Biochemist: A cysteine faces the binder from the helix beside this target's peptide-binding groove. The target is a PDZ domain-containing protein from Euteleostomi.

Its sequence is: SESKWFLLSFQLIAVSLCGGAPWGFTLRGGREHGEPLIITKVEEGSKAAAVRLQAGDELININDVPLSGYRQEAICLVKGSHKTLTLVVKR

The starting 80-residue minibinder is: QFSQRQLNLMKAAIVRAAMRAIAAGDDAMLRRLRRQMREVYRADDPEMSEAEARRRADDIVNEAIEDYRGGNSGRSDYYL

The predicted pose of the binder on its target:
């Protein structure tokens, strides 16, 4: 059925980054521009790299807040994180 | 007294409302949303000065206005 194929086409990955900003990834897109929120680069040796975030990951949850897709929503939530940043991405 | 989760949900809701107010040209609503965001920042960090809370709240709304007007394209990478 359609639901089986949908489940086989992506993974949901939850990660927790520790230690404070900078976290070491770049974000592109957003609902403001009709695009999904995508991680485009993960800096080598960074907190993001240590938890195996990857370019191409779509952000869908930050700090237990399901995202509506706005880029500014994501930026606000990430910048508001002090020592811990929790993300759920769709891969 | 709000939990961290509640404060994060409030921040997200305020940003969403700001995006709507910017699109509608509703300056009165934007002024109210800047104030609400200041209050959330101070609830999240009670040691934050009023001036710093205002700066952070204004930065978020001003960045959103810039994005809406096409000054900072969503196709540009944003380093975090």
């Amino acid at each position: 059925s359609e639901s089986k194929w949908f489940l086989l086409s992506f993974q949901l990955i939850a990660v927790s980054l520790c230690g404070g900003a900078p976290w070491g990834f770049t974000l592109r897109g957003g609902r403001e521009h009709g695009e999904p929120l995508i991680i485009t680069k993960v800096e080598e040796g960074s907190k993001a790299a240590a938890v195996r975030l990857q370019a191409g990951d779509e952000l869908i949850n930050i700090n237990d807040v399901p995202l509506s897709g706005y880029r500014q929503e994501a930026i606000c939530l990430v910048k508001g994180s002090h020592k811990t940043l929790t993300l759920v991405v769709k891969r | 007294q709000f939990s961290q989760r509640q404060l994060n949900l409030m921040k997200a809701a305020i940003v969403r409302a700001a995006m709507r107010a910017i699109a509608a040209g509703d300056d009165a609503m934007l002024r109210r949303l800047r104030r609400q965001m200041r209050e959330v920042y101070r609830a999240d960090d009670p040691e934050m000065s009023e001036a710093e809370a205002r700066r952070r709240a204004d930065d978020i709304v001003n960045e959103a206005i810039e994005d809406y007007r096409g000054g900072n394209s969503g196709r540009s990478d944003y380093y975090l």

How do they fit together?

Structural biologist: All the structures and binding effects here are computed, not measured. The binder's tail lies in the groove as a strand, with its terminal L80 against target F25, L27 and V78. Binder helices 1 and 3 cover that cysteine, C76.

Biochemist: Give a verdict on R5Y, K11V and M19F: tighter, looser or the same?

Structural biologist: Much looser, by prediction. In helix 1, Y5 loses arginine's hydrogen bond to the target D64 backbone, V11 shifts from target C76 to L77, and F19 adds contact with target Q72. No single change can be blamed.

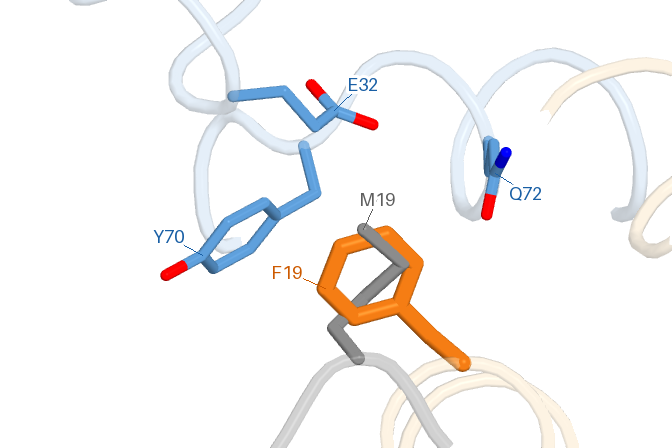
M19F beside target E32, Y70 and Q72, with the old side chain gray, the new one orange and target residues blue. In every panel, a dashed line is a polar contact in that particular model; only those that persist from model to model count as bonds in the text.

Biochemist: Is R5Q alone expected to keep, gain or lose binding?

Structural biologist: Likely to keep it. Glutamine preserves the hydrogen bond to the target D64 backbone, so a positive charge seems unnecessary here. The starting design remains our reference.

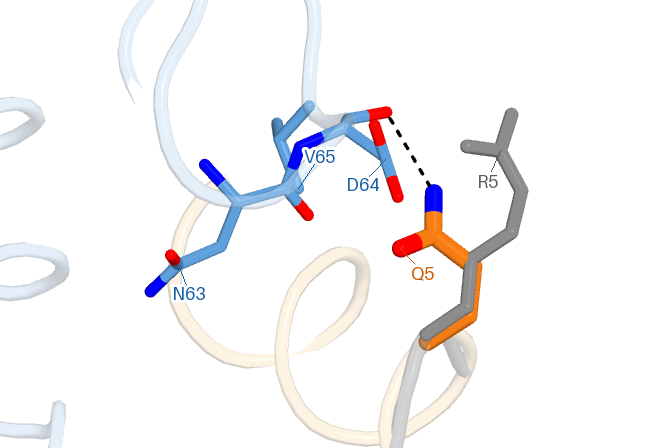
R5Q beside target N63, D64 and V65.

Biochemist: What would you expect from A13L, A51E and D67G?

Structural biologist: Expect stronger binding. In helix 3, D67 pairs with target R71 but sits near the negative target E32. Glycine only grazes target Q72, and relief from repulsion may outweigh the lost salt bridge. Binder N8 also gains a hydrogen bond to the target N63 backbone. L13 and E51 make no lasting target contact, though they could act through the fold. All three changes enter the reference.

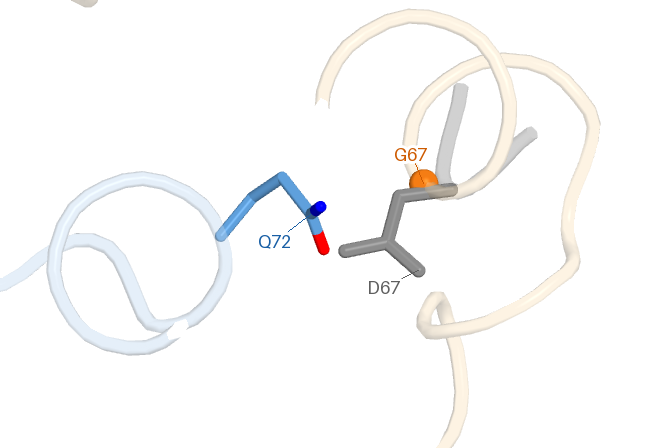
D67G near target Q72, with the old binder laid onto the new pose.

Biochemist: Your verdict on R56E, G67M and Y78F?

Structural biologist: Predicted to be much looser. In helix 3, E56 nearly loses target H82, while M67 reaches target I75 and C76. In the tail, F78 keeps its packing but lacks the hydroxyl to hydrogen-bond with target K79. Either loss, or the added bulk, could matter.

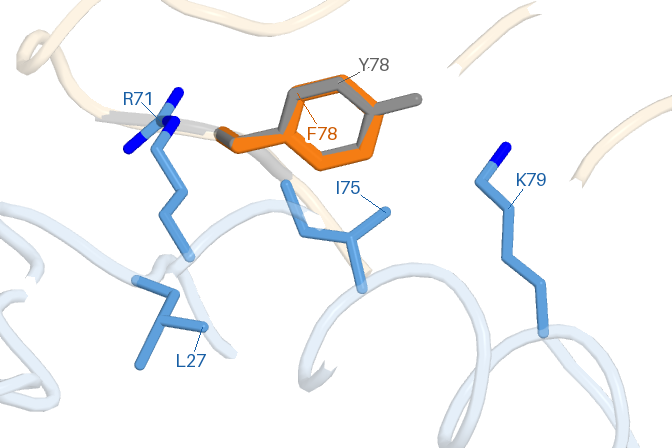
Y78F among target L27, R71, I75 and K79.

Biochemist: Should N8V, K11Q and Y78E keep, gain or lose binding?

Structural biologist: They are expected to lose a lot. V8 cannot make asparagine's hydrogen bond to target N63, and Q11 stays peripheral. E78 forms salt bridges with target R71 and K79, yet these do not rescue the variant; charge may be a poor substitute for the ring.

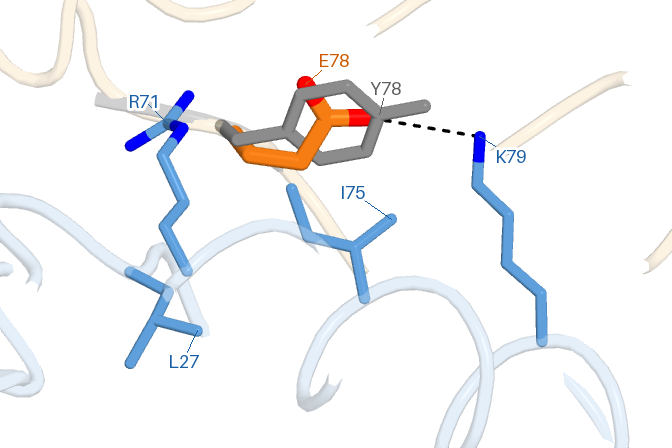
Y78E among target L27, R71, I75 and K79.

Biochemist: What would you expect if only R56K were applied?

Structural biologist: Expect far weaker binding. Arginine rests against target H82, whereas lysine finds no stable partner. Binder Y41 also loses target G80 and H82, and binder D45 its salt bridge to target K83. Since the charge is unchanged, arginine's reach and flat guanidinium group probably matter.

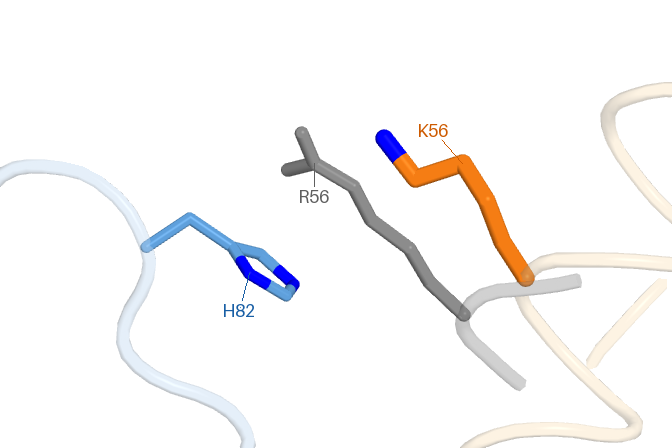
R56K near target H82.

Biochemist: Tighter, looser or the same with M19H, R75E and Y78L?

Structural biologist: Much looser, as modelled. H19 retains target Q72 but loses E73. Reversing the charge at binder loop position 75 removes the salt bridge to target E35, and L78 keeps target I75 while losing K79. Their separate costs are unresolved.

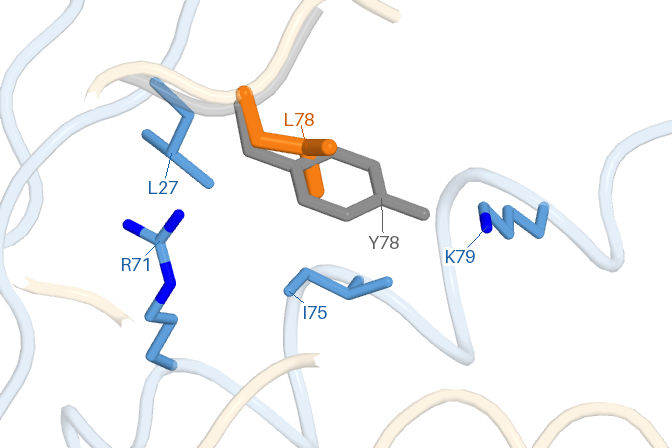
Y78L among target L27, R71, I75 and K79.

Biochemist: Is the A64I variant expected to keep, gain or lose binding?

Structural biologist: A gain is predicted. Alanine in helix 3 scarcely reaches target Q72 and C76, while isoleucine settles against C76, plausibly filling space beside the nonpolar sulfur. Elsewhere, binder K11 and D45 gain hydrogen bonds to target G80 and H82 respectively, as binder Y41 lets go of both. A64I joins the reference.

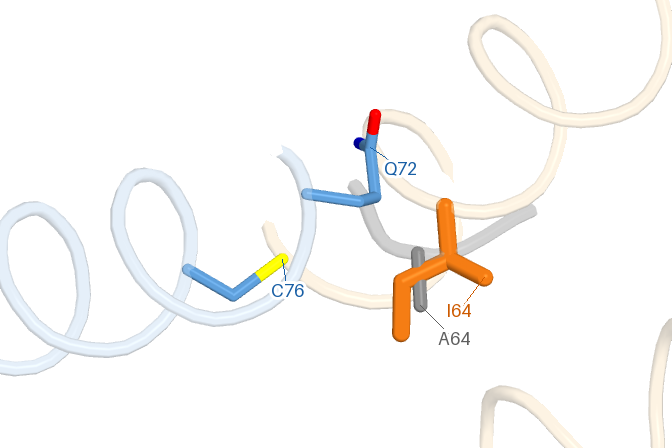
A64I beside target Q72 and C76.

Biochemist: What should happen with V15K, E63L and L80V?

Structural biologist: Expect much weaker binding. K15 brings a charge to the nonpolar contact with target C76. In helix 3, L63 gives up the salt bridge to target K79. The shorter V80 keeps its backbone hydrogen bonds but no longer reaches target L27, perhaps underfilling the pocket.

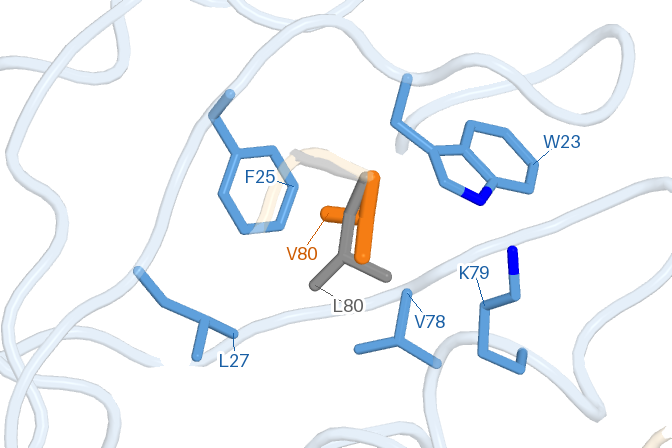
L80V among target W23, F25, L27 and V78.

Biochemist: Give a verdict on E47W, G74D and D77A.

Structural biologist: About the same, by prediction. These loop changes remove binder E47's salt bridge to target K83, G74's backbone hydrogen bond to target R71, and D77's polar links to target R28 and T40. A77 still meets target T26. The contacts do not explain this tolerance, and the reference stands.

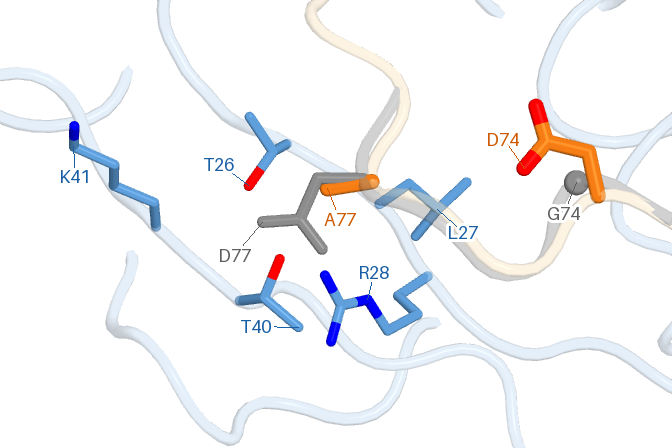
D77A and G74D with target T26, R28 and T40.

Biochemist: Would V15K, D45A and E52F keep, gain or lose binding?

Structural biologist: A large loss is expected. K15 adds a hydrogen bond to the target C76 backbone, but loop residue A45 loses aspartate's links to target H82 and K83. F52 drops a marginal contact with H82, and binder M48 and R56 also lose interactions there. Disrupting that patch may hurt, though V15K is again a suspect.

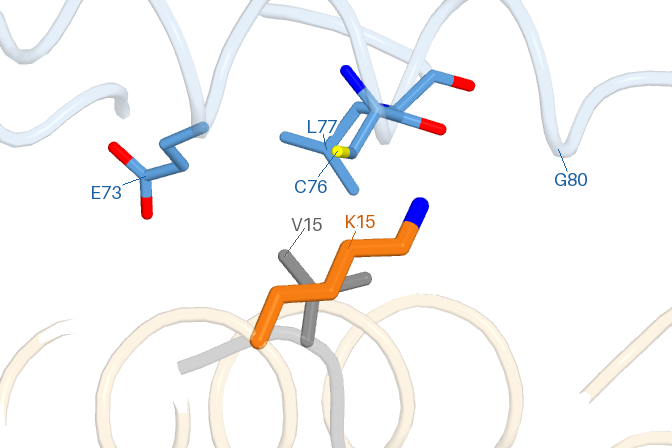
V15K beside target E73, C76, L77 and G80.

Biochemist: What would you expect from K11H?

Structural biologist: Expect roughly unchanged binding. Lysine's hydrogen bond to the target G80 backbone gives way to histidine lying against target L77, apparently an even trade. The reference keeps K11.

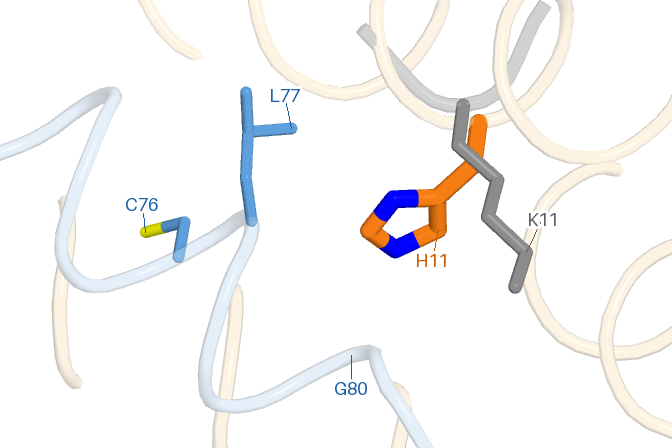
K11H beside target C76, L77 and G80.

Biochemist: Tighter, looser or the same for E63R, G67A and N72G?

Structural biologist: Far looser in the prediction. R63 preserves the packing but puts a positive charge beside target K79, where glutamate makes a salt bridge. A67 adds contact with target Q72, and G72 keeps its backbone hydrogen bond to target H33. Repulsion is a plausible cause, though not isolated.

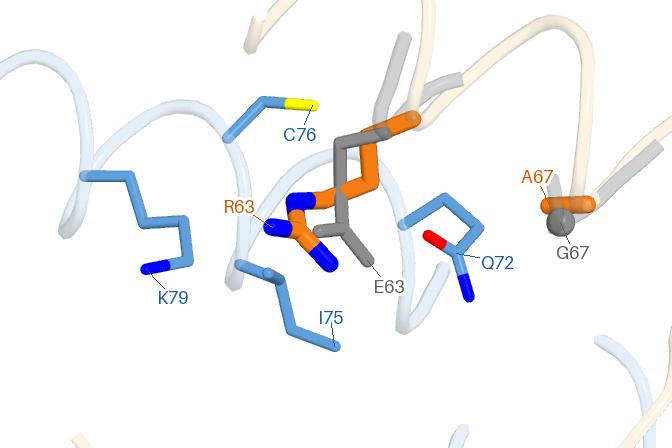
E63R and G67A beside target Q72, I75, C76 and K79.

Biochemist: Should D59E keep, gain or lose binding?

Structural biologist: It is expected to keep it. The longer side chain reaches from helix 3 to form a salt bridge with target K79. That lysine already pairs with binder E63, so another partner may add little. The change is not carried forward.

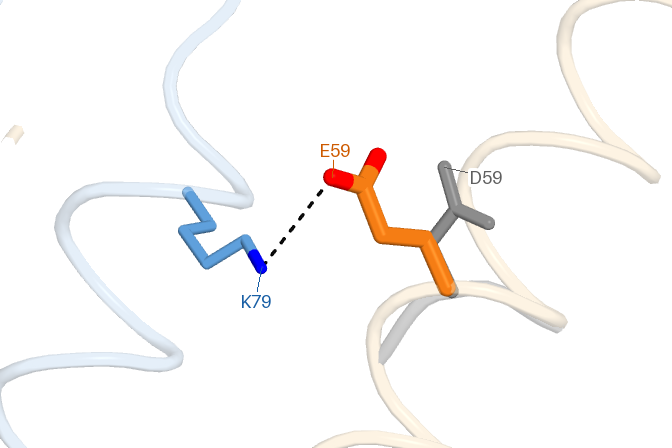
D59E beside target K79.

Biochemist: What if I60V, G67R and R75L were applied?

Structural biologist: Expect much weaker binding. The smaller V60 holds target C76 but loses K79, R67 leans on target Q72, and L75 cannot pair with target E35. Binder E63 also loses contacts along the target helix, suggesting that helix 3 sits less well.

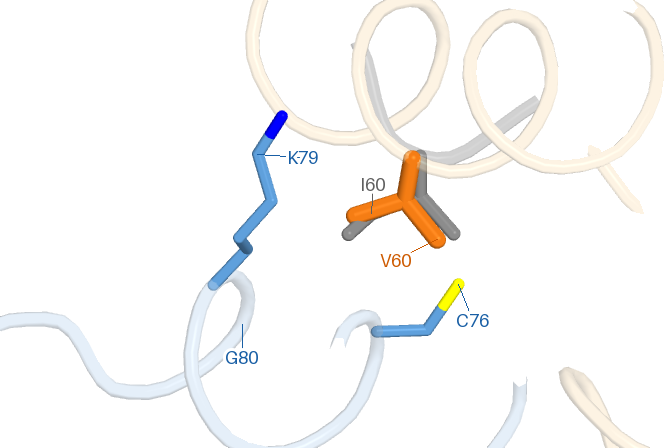
I60V beside target C76, K79 and G80.

Biochemist: Your verdict on G74D by itself?

Structural biologist: Much the same, as computed. The loop's backbone hydrogen bond to target R71 fades to a glancing contact, as in the earlier variant containing G74D. That bond appears dispensable, and the reference is unchanged.

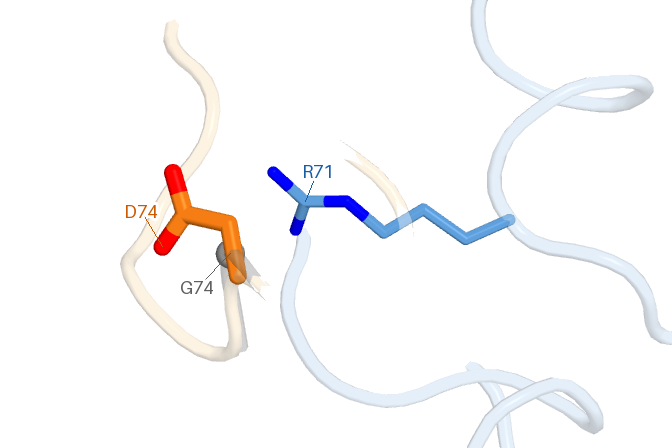
G74D near target R71.

Biochemist: Are V15I, D59E and G67M expected to keep, gain or lose binding?

Structural biologist: A large loss is predicted. I15 extends from target C76 to L77, E59 makes no lasting contact this time, and M67 lies against target Q72, I75 and C76. Meanwhile, helix 1 loses hydrogen bonds to target N63 and G80 while gaining other contacts. The extra bulk may shift the binder's helices.

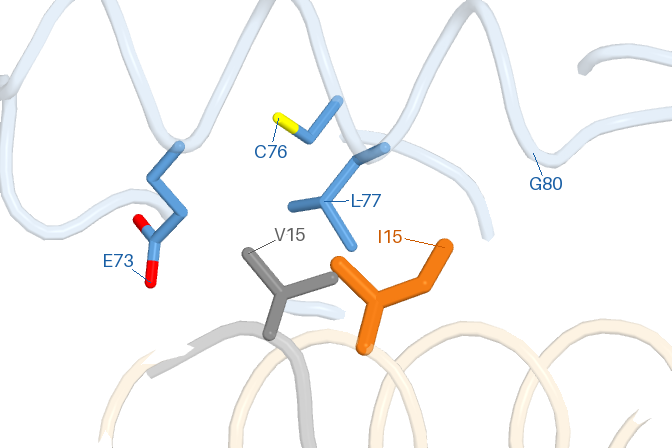
V15I beside target E73, C76, L77 and G80.

Biochemist: Which design comes out best overall?

Structural biologist: The one carrying A13L, A51E, A64I and D67G. It is predicted to bind far better than the start, with a confidently modelled interface.

Its sequence is: QFSQRQLNLMKALIVRAAMRAIAAGDDAMLRRLRRQMREVYRADDPEMSEEEARRRADDIVNEIIEGYRGGNSGRSDYYL

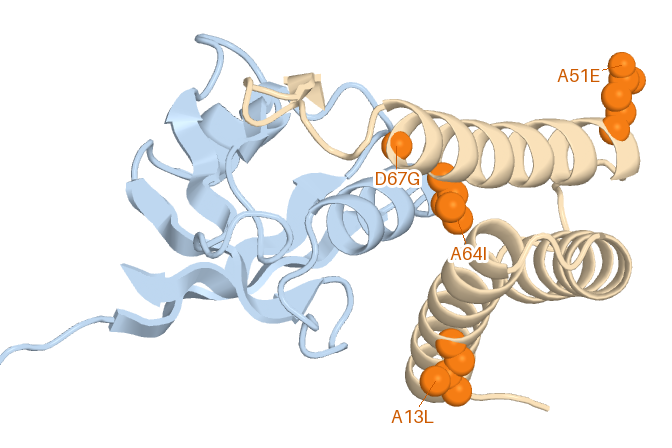
The final complex, with the target pale blue, the binder pale orange and side chains that differ from the start as orange spheres.

Biochemist: So what does this target want from a binder?

Structural biologist: The predictions favor a terminal strand in the groove, with binder L80 in the nonpolar pocket, Y78 against target I75, and Y79 hydrogen-bonded to target E43. They favor branched nonpolar residues around target C76, namely binder V15, I60 and I64. Around these, binder R56 and D45 hold target H82, binder E63 pairs with target K79, and binder R75 with target E35. Single changes support isoleucine at 64 and arginine at 56; the rest is inferred from contacts or combined changes.

Binder positions 5, 11, 59 and 74 each tolerate a substitution. The predictions argue against lysine at 56 and, less directly, against replacing G67 or Y78, shortening L80, putting lysine at 15, or removing or reversing the charges at 45, 63 and 75.